# Tuning a minibinder against a Microseira wollei DUF3828 protein

The target is a DUF3828 domain-containing protein from Microseira wollei, possibly one domain of it: MSAWFTAQFSQFTNNSTTQKNQQPPLTPKQVITGYYQSATSNPEADLSFRSDAFKNYWKQKEQGNNKEEFFKNFQKVDVYSFQTLKESSTKAKLKVWLRYLTKKNKTTCESQIMELSFDQSQGQWLIDKVSDVKYNLDCRK

The starting design is an 81-residue minibinder: MSKLNRIIAKLAKKLTAKAKRRKKNRKKKKTDKELKKEAEEDAKEVLKEVVVEEDADEDDVEILLARAKKIALIARFSPPN

The two are predicted to dock like this:
């Protein structure tokens, strides 16, 4: 069980090339992977993956920590497949398949569409929007 | 298909339909606080129905409640398409 944590988290924190502004930004897939890998263990990392517009929209609608309340029911969230639907230098749209492992060791799956934009001031892809959530009842693509 | 996944799908269908009916029937725009309260009330009400109808496992009720609240919130605040 804890092996899922460790493997996913370590991949996310790899910043081995150091301190120069020459390091390429994370890809849209890497941003999405990091977002869900941190969701159950490090809520502060969440703030670095989502655009200000996305964070402010949901902060107002959810009135605080509803995301943390949701994810506390799960040990792990795993992105097990991607499909790029549209991608340019500034915009990305992907279909994403998620596997949630509950604290009672049950699995639930869903898919959703995620949109990202490249933020020039941060030099990073940021998550702008989640839509079209579908419940994947057999956890297959 | 697991029983848990089938119940989540039933919750999603019922809560999305209920949110759509409420939006269609609404005479005045509600504030975000009012919509959130409506979503939480609907999540609890529909969960009670579904737990009885599907004879949900007691161990799953906390997760089902969390999922129902999120579904109901998304149905009101996320663009549907």

At the outset, the binder's first helix lies against target T108, Y135 and L137. Its second helix reaches target K61, E62 and Q63. Its third helix runs from target K106 past F70 and E110 to W58, and a short tail follows. All structures and outcomes here are computed, and nothing has been measured.

## 1. A66I

Once A66I is introduced, the predicted interaction with the target weakens. Binder A66, in the third helix, only grazes target F70 and N73, and the isoleucine variant has no reliable modelled pose. A branched side chain may crowd this spot, though there are no new contacts to check that against. The starting design remains the running best.

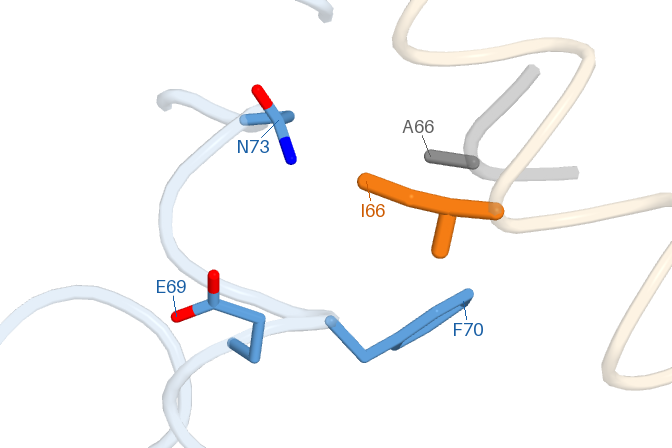
A66I beside target E69, F70 and N73, with the old side chain in gray, the new one in orange and target residues in blue. Only one of the repeated predictions is pictured each time, with dashes for its possible hydrogen bonds; the discussion ignores those that don't recur across predictions.

## 2. D32S

Introduce D32S and what you get is no real shift in predicted binding. Binder D32, in the second helix, rests against target K61 and forms a salt bridge with it, while the shorter, neutral serine hardly reaches that lysine. Elsewhere, binder R67 picks up target Y135. The salt bridge looks dispensable, perhaps because water competes well for both charges. D32 stays.

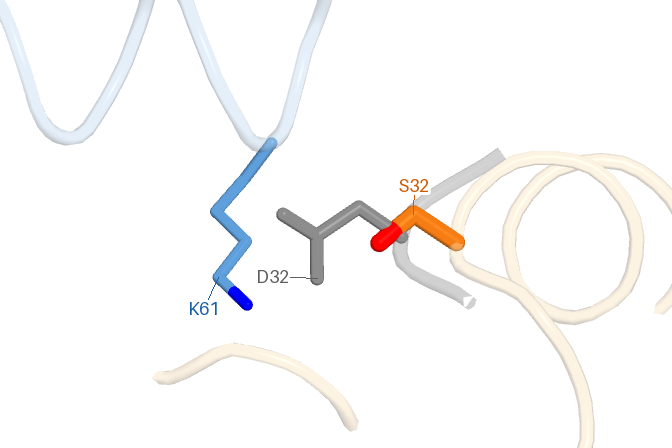
D32S next to target K61.

## 3. A12L

The way I see it, A12L is a loss for predicted binding. Binder A12, in the first helix, sits against the ring of target Y135. With leucine there, the complex has no dependable pose, so contacts cannot tell us what goes wrong. The substitution is dropped.

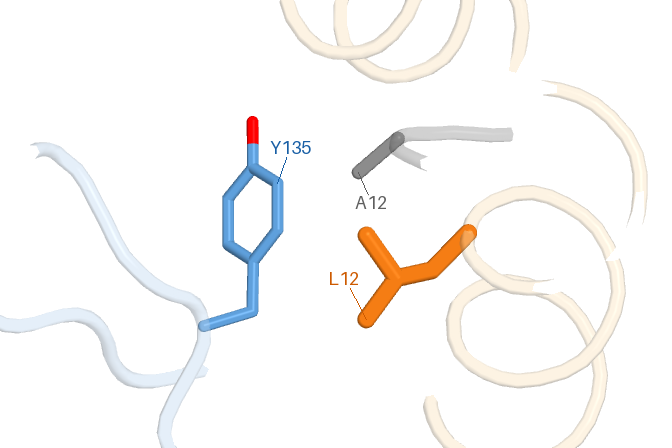
A12L next to target Y135.

## 4. N81F

Predicted binding with N81F improves. The binder's last residue, N81, only brushes target K129. The phenylalanine instead settles against target K67, F70 and F71, and its backbone hydrogen-bonds to target Y36. An aromatic ring suits these neighbours and the greasy stem of the lysine, which plausibly gives the tail an anchor.

Binder P79 leaves target K129, but binder K70 gains a salt bridge to target E110, and binder K33 and R67 meet target Q63 and Y100, respectively. N81F joins the running best.

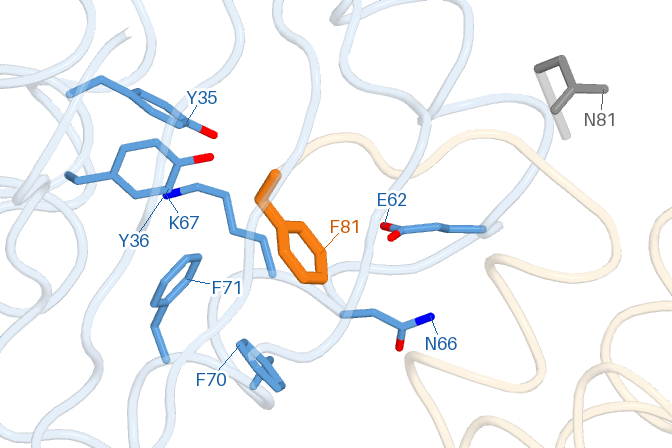
N81F with target Y35, Y36, E62, N66, K67, F70 and F71, the old binder laid onto the new pose.

## 5. K70G

K70G yields a binder that, compared to the running best, is expected to grip the target less firmly. Binder K70, in the third helix, lays its chain on target F70 and pairs its charge with target E110. Glycine keeps no lasting contact, and binder L73 and K33 lose target W58 and Q63. Lost packing and glycine's poor helix propensity could both contribute. K70 stays.

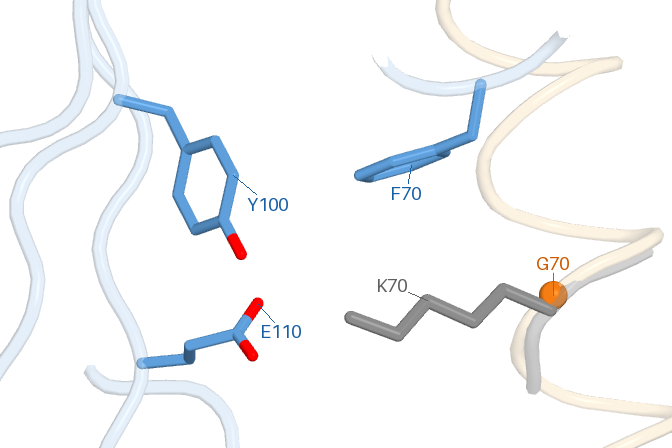
K70G near target F70, Y100 and E110.

## 6. S2A, A9V and D60E

Once S2A, A9V and D60E are introduced together, the modelled interaction weakens. Binder position 2 gives up a faint touch on target T107 and L137. Binder V9 keeps alanine's contact with target L137 and adds Y135, while binder E60 preserves the salt bridge to target K106.

That looks harmless locally, but binder L4, K33 and L73 lose target K106, Q63 and W58, respectively. The interface may shift subtly, and this step cannot single out a cause. None of the three is kept.

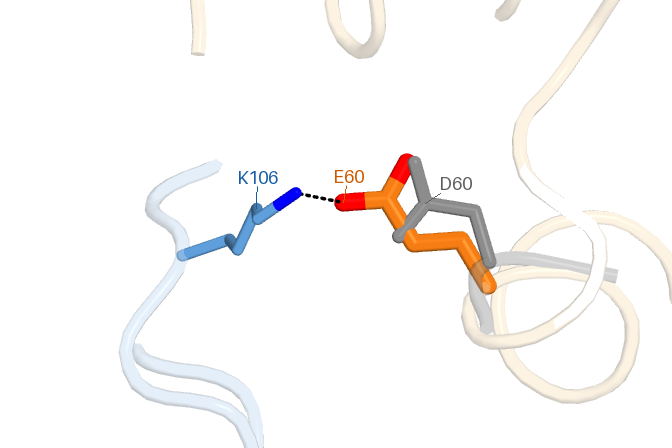
D60E next to target K106.

## 7. A12V, D60W and K69E

Introduce A12V, D60W and K69E and what you get is a steep decline in predicted binding. Beforehand, binder A12 lies on target Y135, binder D60 pairs with target K106, and binder K69 just skims target E69. Afterwards there is no credible pose.

Valine is a poor helix former, tryptophan replaces a charge partner with bulk, and the new glutamate may repel target E69. Any of these could matter, and all three are discarded.

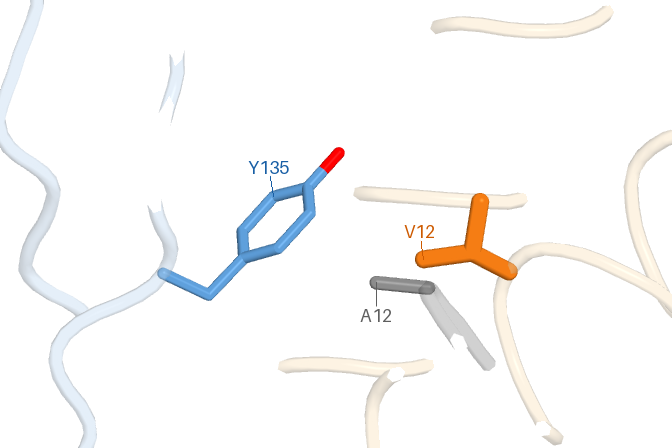
A12V next to target Y135.

## 8. A12F

To my eye, A12F is a non-event for predicted binding. The phenylalanine lies against target Y135 just as alanine does. Binder R67 also gains Y135, while binder K33 loses target Q63.

Size alone therefore cannot explain the leucine result in step 3. Perhaps a flat ring fits against the tyrosine where a branched chain does not. The running best keeps A12.

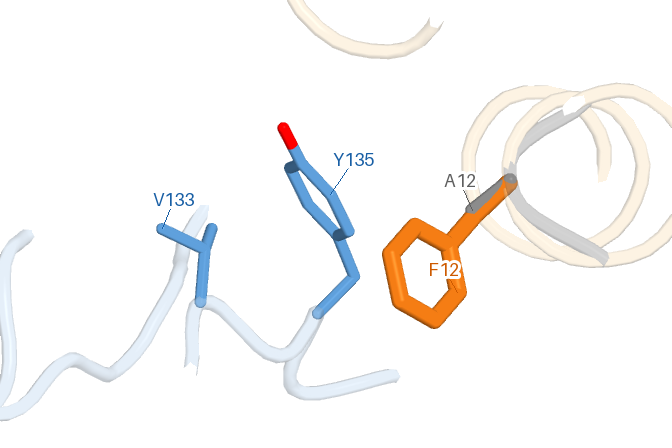
A12F near target V133 and Y135.

## 9. K36P

Predicted binding with K36P holds. Binder K36, in the second helix, touches target E62 and hydrogen-bonds to its backbone, whereas proline leans on target K61. Binder P80 gains target E62 and a backbone hydrogen bond to target R50, binder N5 gains target T108, and binder K33 loses target Q63.

Proline usually strains a helix, but the gains elsewhere may offset any cost. It is not carried forward.

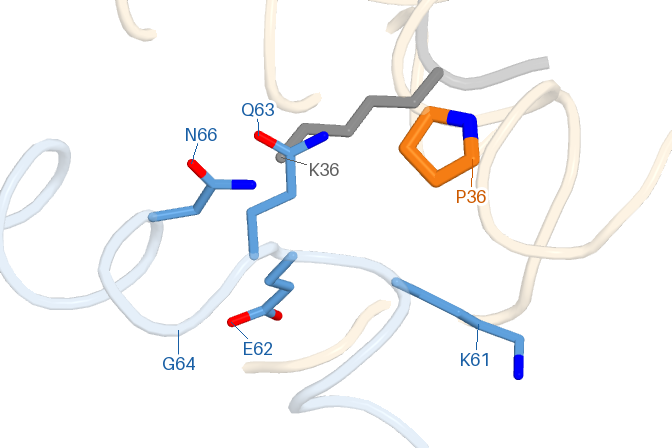
K36P alongside target K61, E62, Q63, G64 and N66.

## 10. K70E

K70E yields a binder expected to grip the target about as firmly as the running best. Glutamate still lies on target F70, but now places a negative charge near target E110. Binder R67 trades target Y100 for Y135, and binder K33 and K36 lose target Q63 and E62.

Set this beside step 5: reversing the charge is tolerated, while removing the side chain is not. I infer that covering target F70, or supporting the helix, matters more than the salt bridge. K70 stays.

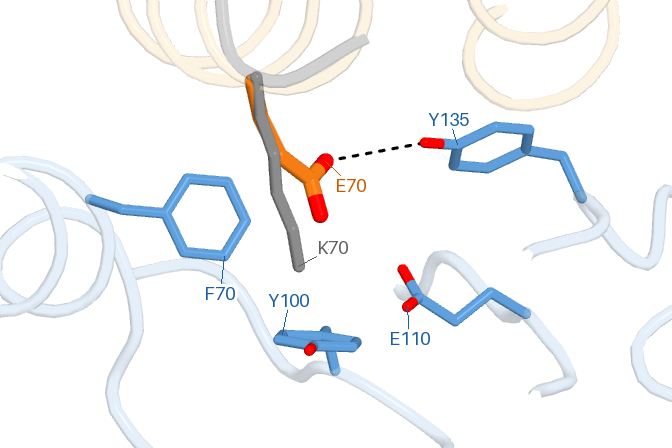
K70E among target F70, Y100, E110 and Y135.

## 11. A9I, E62D and F77L

Once A9I, E62D and F77L are introduced, the predicted interaction weakens sharply. In the running best, binder A9 touches target L137, binder E62 is barely in reach of target N73, and binder F77 in the tail rests on target K61.

The variant has no trustworthy pose. Losing the ring against the lysine could hurt, as could aspartate's weaker helix preference, but the effects cannot be separated. The set is dropped.

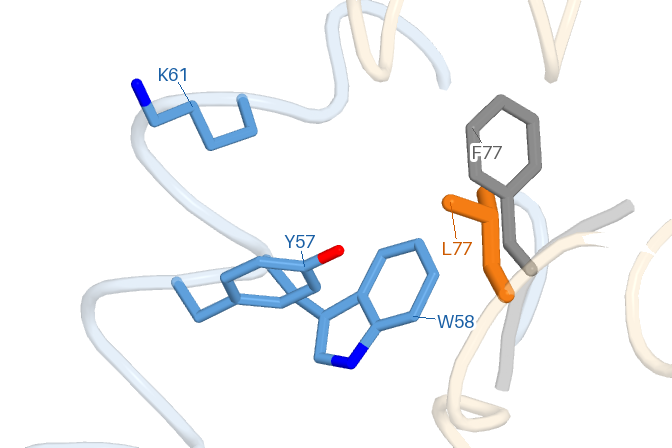
F77L near target Y57, W58 and K61.

## 12. N5S, D59Y and F77N

Introduce N5S, D59Y and F77N and what you get is a large decline in predicted binding. Binder N5 starts out against target L137, hydrogen-bonded to its backbone. Binder D59 grazes target K104, and binder F77 rests on target K61. No reliable pose emerges after the change.

Serine may be too short for asparagine's hydrogen bond. This step and the previous one also both remove F77, which makes it a suspect without isolating it. The running best is unchanged.

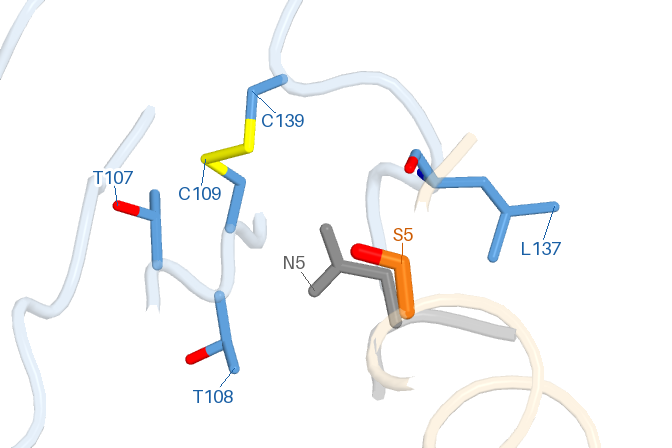
N5S with target T107, T108, C109, L137 and C139, the variant laid onto the earlier design's pose.

## 13. K36L, S78G and F81L

As I read it, K36L, S78G and F81L together are a non-event for predicted binding. Binder L36 gives up target E62 and only brushes K61. Binder G78 loses serine's packing and backbone hydrogen bond with target Y57, though binder F77 takes over that bond. Binder L81 leaves the phenylalanine's site for target F54. The salt bridge from binder K70 to target E110 goes, as do the contacts of binder K33 and L73 with target Q63 and W58.

The contacts do not fully explain the tie, but the tail seems able to find another hydrophobic resting place. None of these is kept.

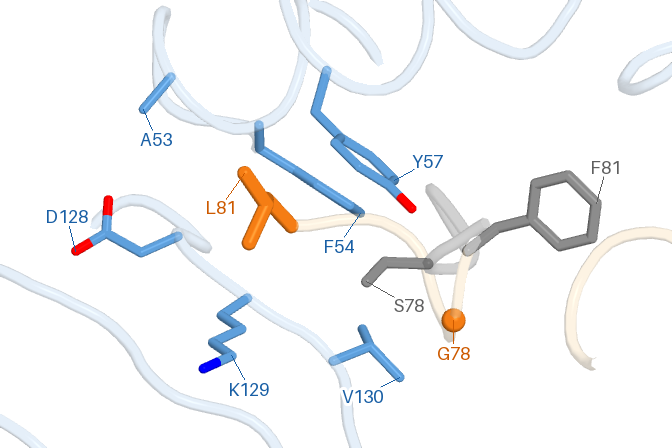
F81L and S78G with target A53, F54, Y57, D128, K129 and V130, the old binder laid onto the new pose.

## 14. D60E

Predicted binding with D60E alone holds. Binder D60, early in the third helix, forms a salt bridge with target K106. Here the longer glutamate scarcely touches that lysine, and binder D57 loses its bridge to it too.

These charge pairs appear to contribute little. The decline in step 6 therefore more likely comes from S2A, A9V or the combination. D60 stays.

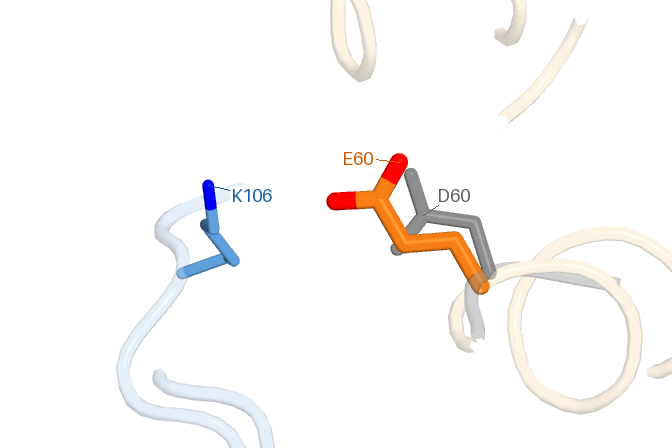
D60E beside target K106.

## 15. I63M

I63M yields a binder predicted to grip the target more firmly than the running best. Binder I63, in the third helix, touches target N73 and T102. Methionine keeps both and also reaches target F74.

A longer, flexible, unbranched chain is well suited to finding that ring, and the extra hydrophobic contact is the likely benefit. It comes despite binder K33, R67 and L73 losing target Q63, Y100 and W58. I63M is carried forward.

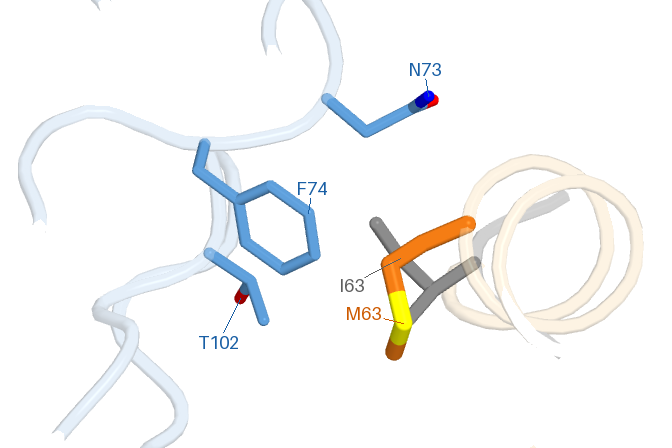
I63M among target N73, F74 and T102.

## 16. A9M, R67M and K70R

Once A9M, R67M and K70R are introduced, the predicted interaction strengthens. Binder A9 has no steady contact by now, and methionine reaches target N136. Binder R67 gives up a hydrogen bond to target T108 and a salt bridge to E110, while M67 keeps target F70 and adds F74 and Y135. Binder R70 retains lysine's contacts with target F70 and E110 and adds a hydrogen bond to Y135.

Binder N5 moves its hydrogen bonding from the backbone of target L137 to T108 and the backbone of T107, and binder L4 leaves T108. My inference is that methionine suits the aromatic surface while arginine serves its polar edge, but the credit belongs to the set. All three join the running best.

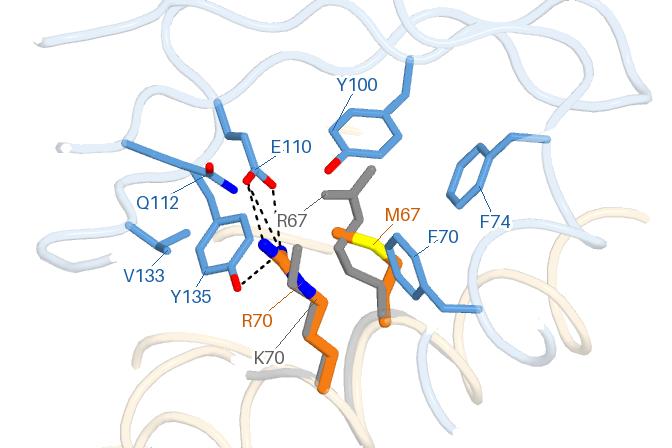
R67M and K70R with target F70, F74, Y100, E110, Q112, V133 and Y135.

## 17. P80F

Introduce P80F and what you get is no appreciable shift in predicted binding. Binder P80, in the tail, touches target W58 and Q63 and makes a backbone hydrogen bond to W58. Phenylalanine lies against target Y57, W58 and K61 without that bond. Meanwhile, binder M67 and R70 lose target Y135, and binder F77 loses target Q63. The gains and losses seem to cancel, so P80 stays.

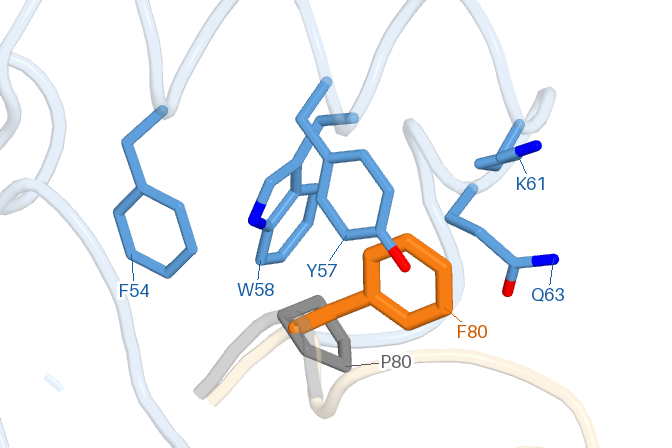
P80F near target F54, Y57, W58, K61 and Q63.

## What the target wants

The overall best is the design from step 16, carrying A9M, I63M, R67M, K70R and N81F: MSKLNRIIMKLAKKLTAKAKRRKKNRKKKKTDKELKKEAEEDAKEVLKEVVVEEDADEDDVEMLLAMAKRIALIARFSPPF

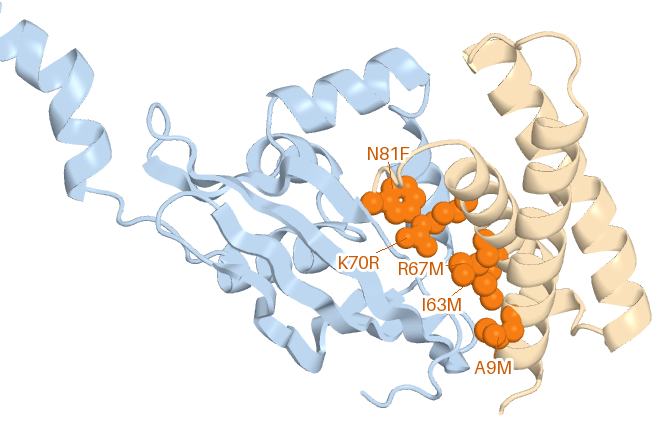
The whole final complex, with the target in pale blue, the binder in pale orange and side chains that differ from the start as orange spheres.

Its modelled interface is confident, and its predicted binding is far better than that of the start.

Above all, the predictions favor covering the target's aromatic residues. At binder position 63, flexible methionine reaches target F74. At binder position 81, phenylalanine ends up against target W58, F70 and F71, though leucine is tolerated in a rearranged tail. These are the two gains shown by single substitutions. Binder M67 across target F70, F74 and Y135, with R70 beside it and M9 at target N136, is favored as a group.

Binder position 70 appears to need a side chain long enough to lie on target F70, with charge secondary. The salt bridges from binder positions 32 and 60 look negotiable, as does the lysine at 36. In the first helix, binder N5 supplies hydrogen bonds, while I8 and A12 rest on target Y135.

The predictions argue against isoleucine at binder position 66, leucine at 12 and glycine at 70. I would also keep binder N5 and F77, with the caveat that they are only ever replaced alongside other substitutions.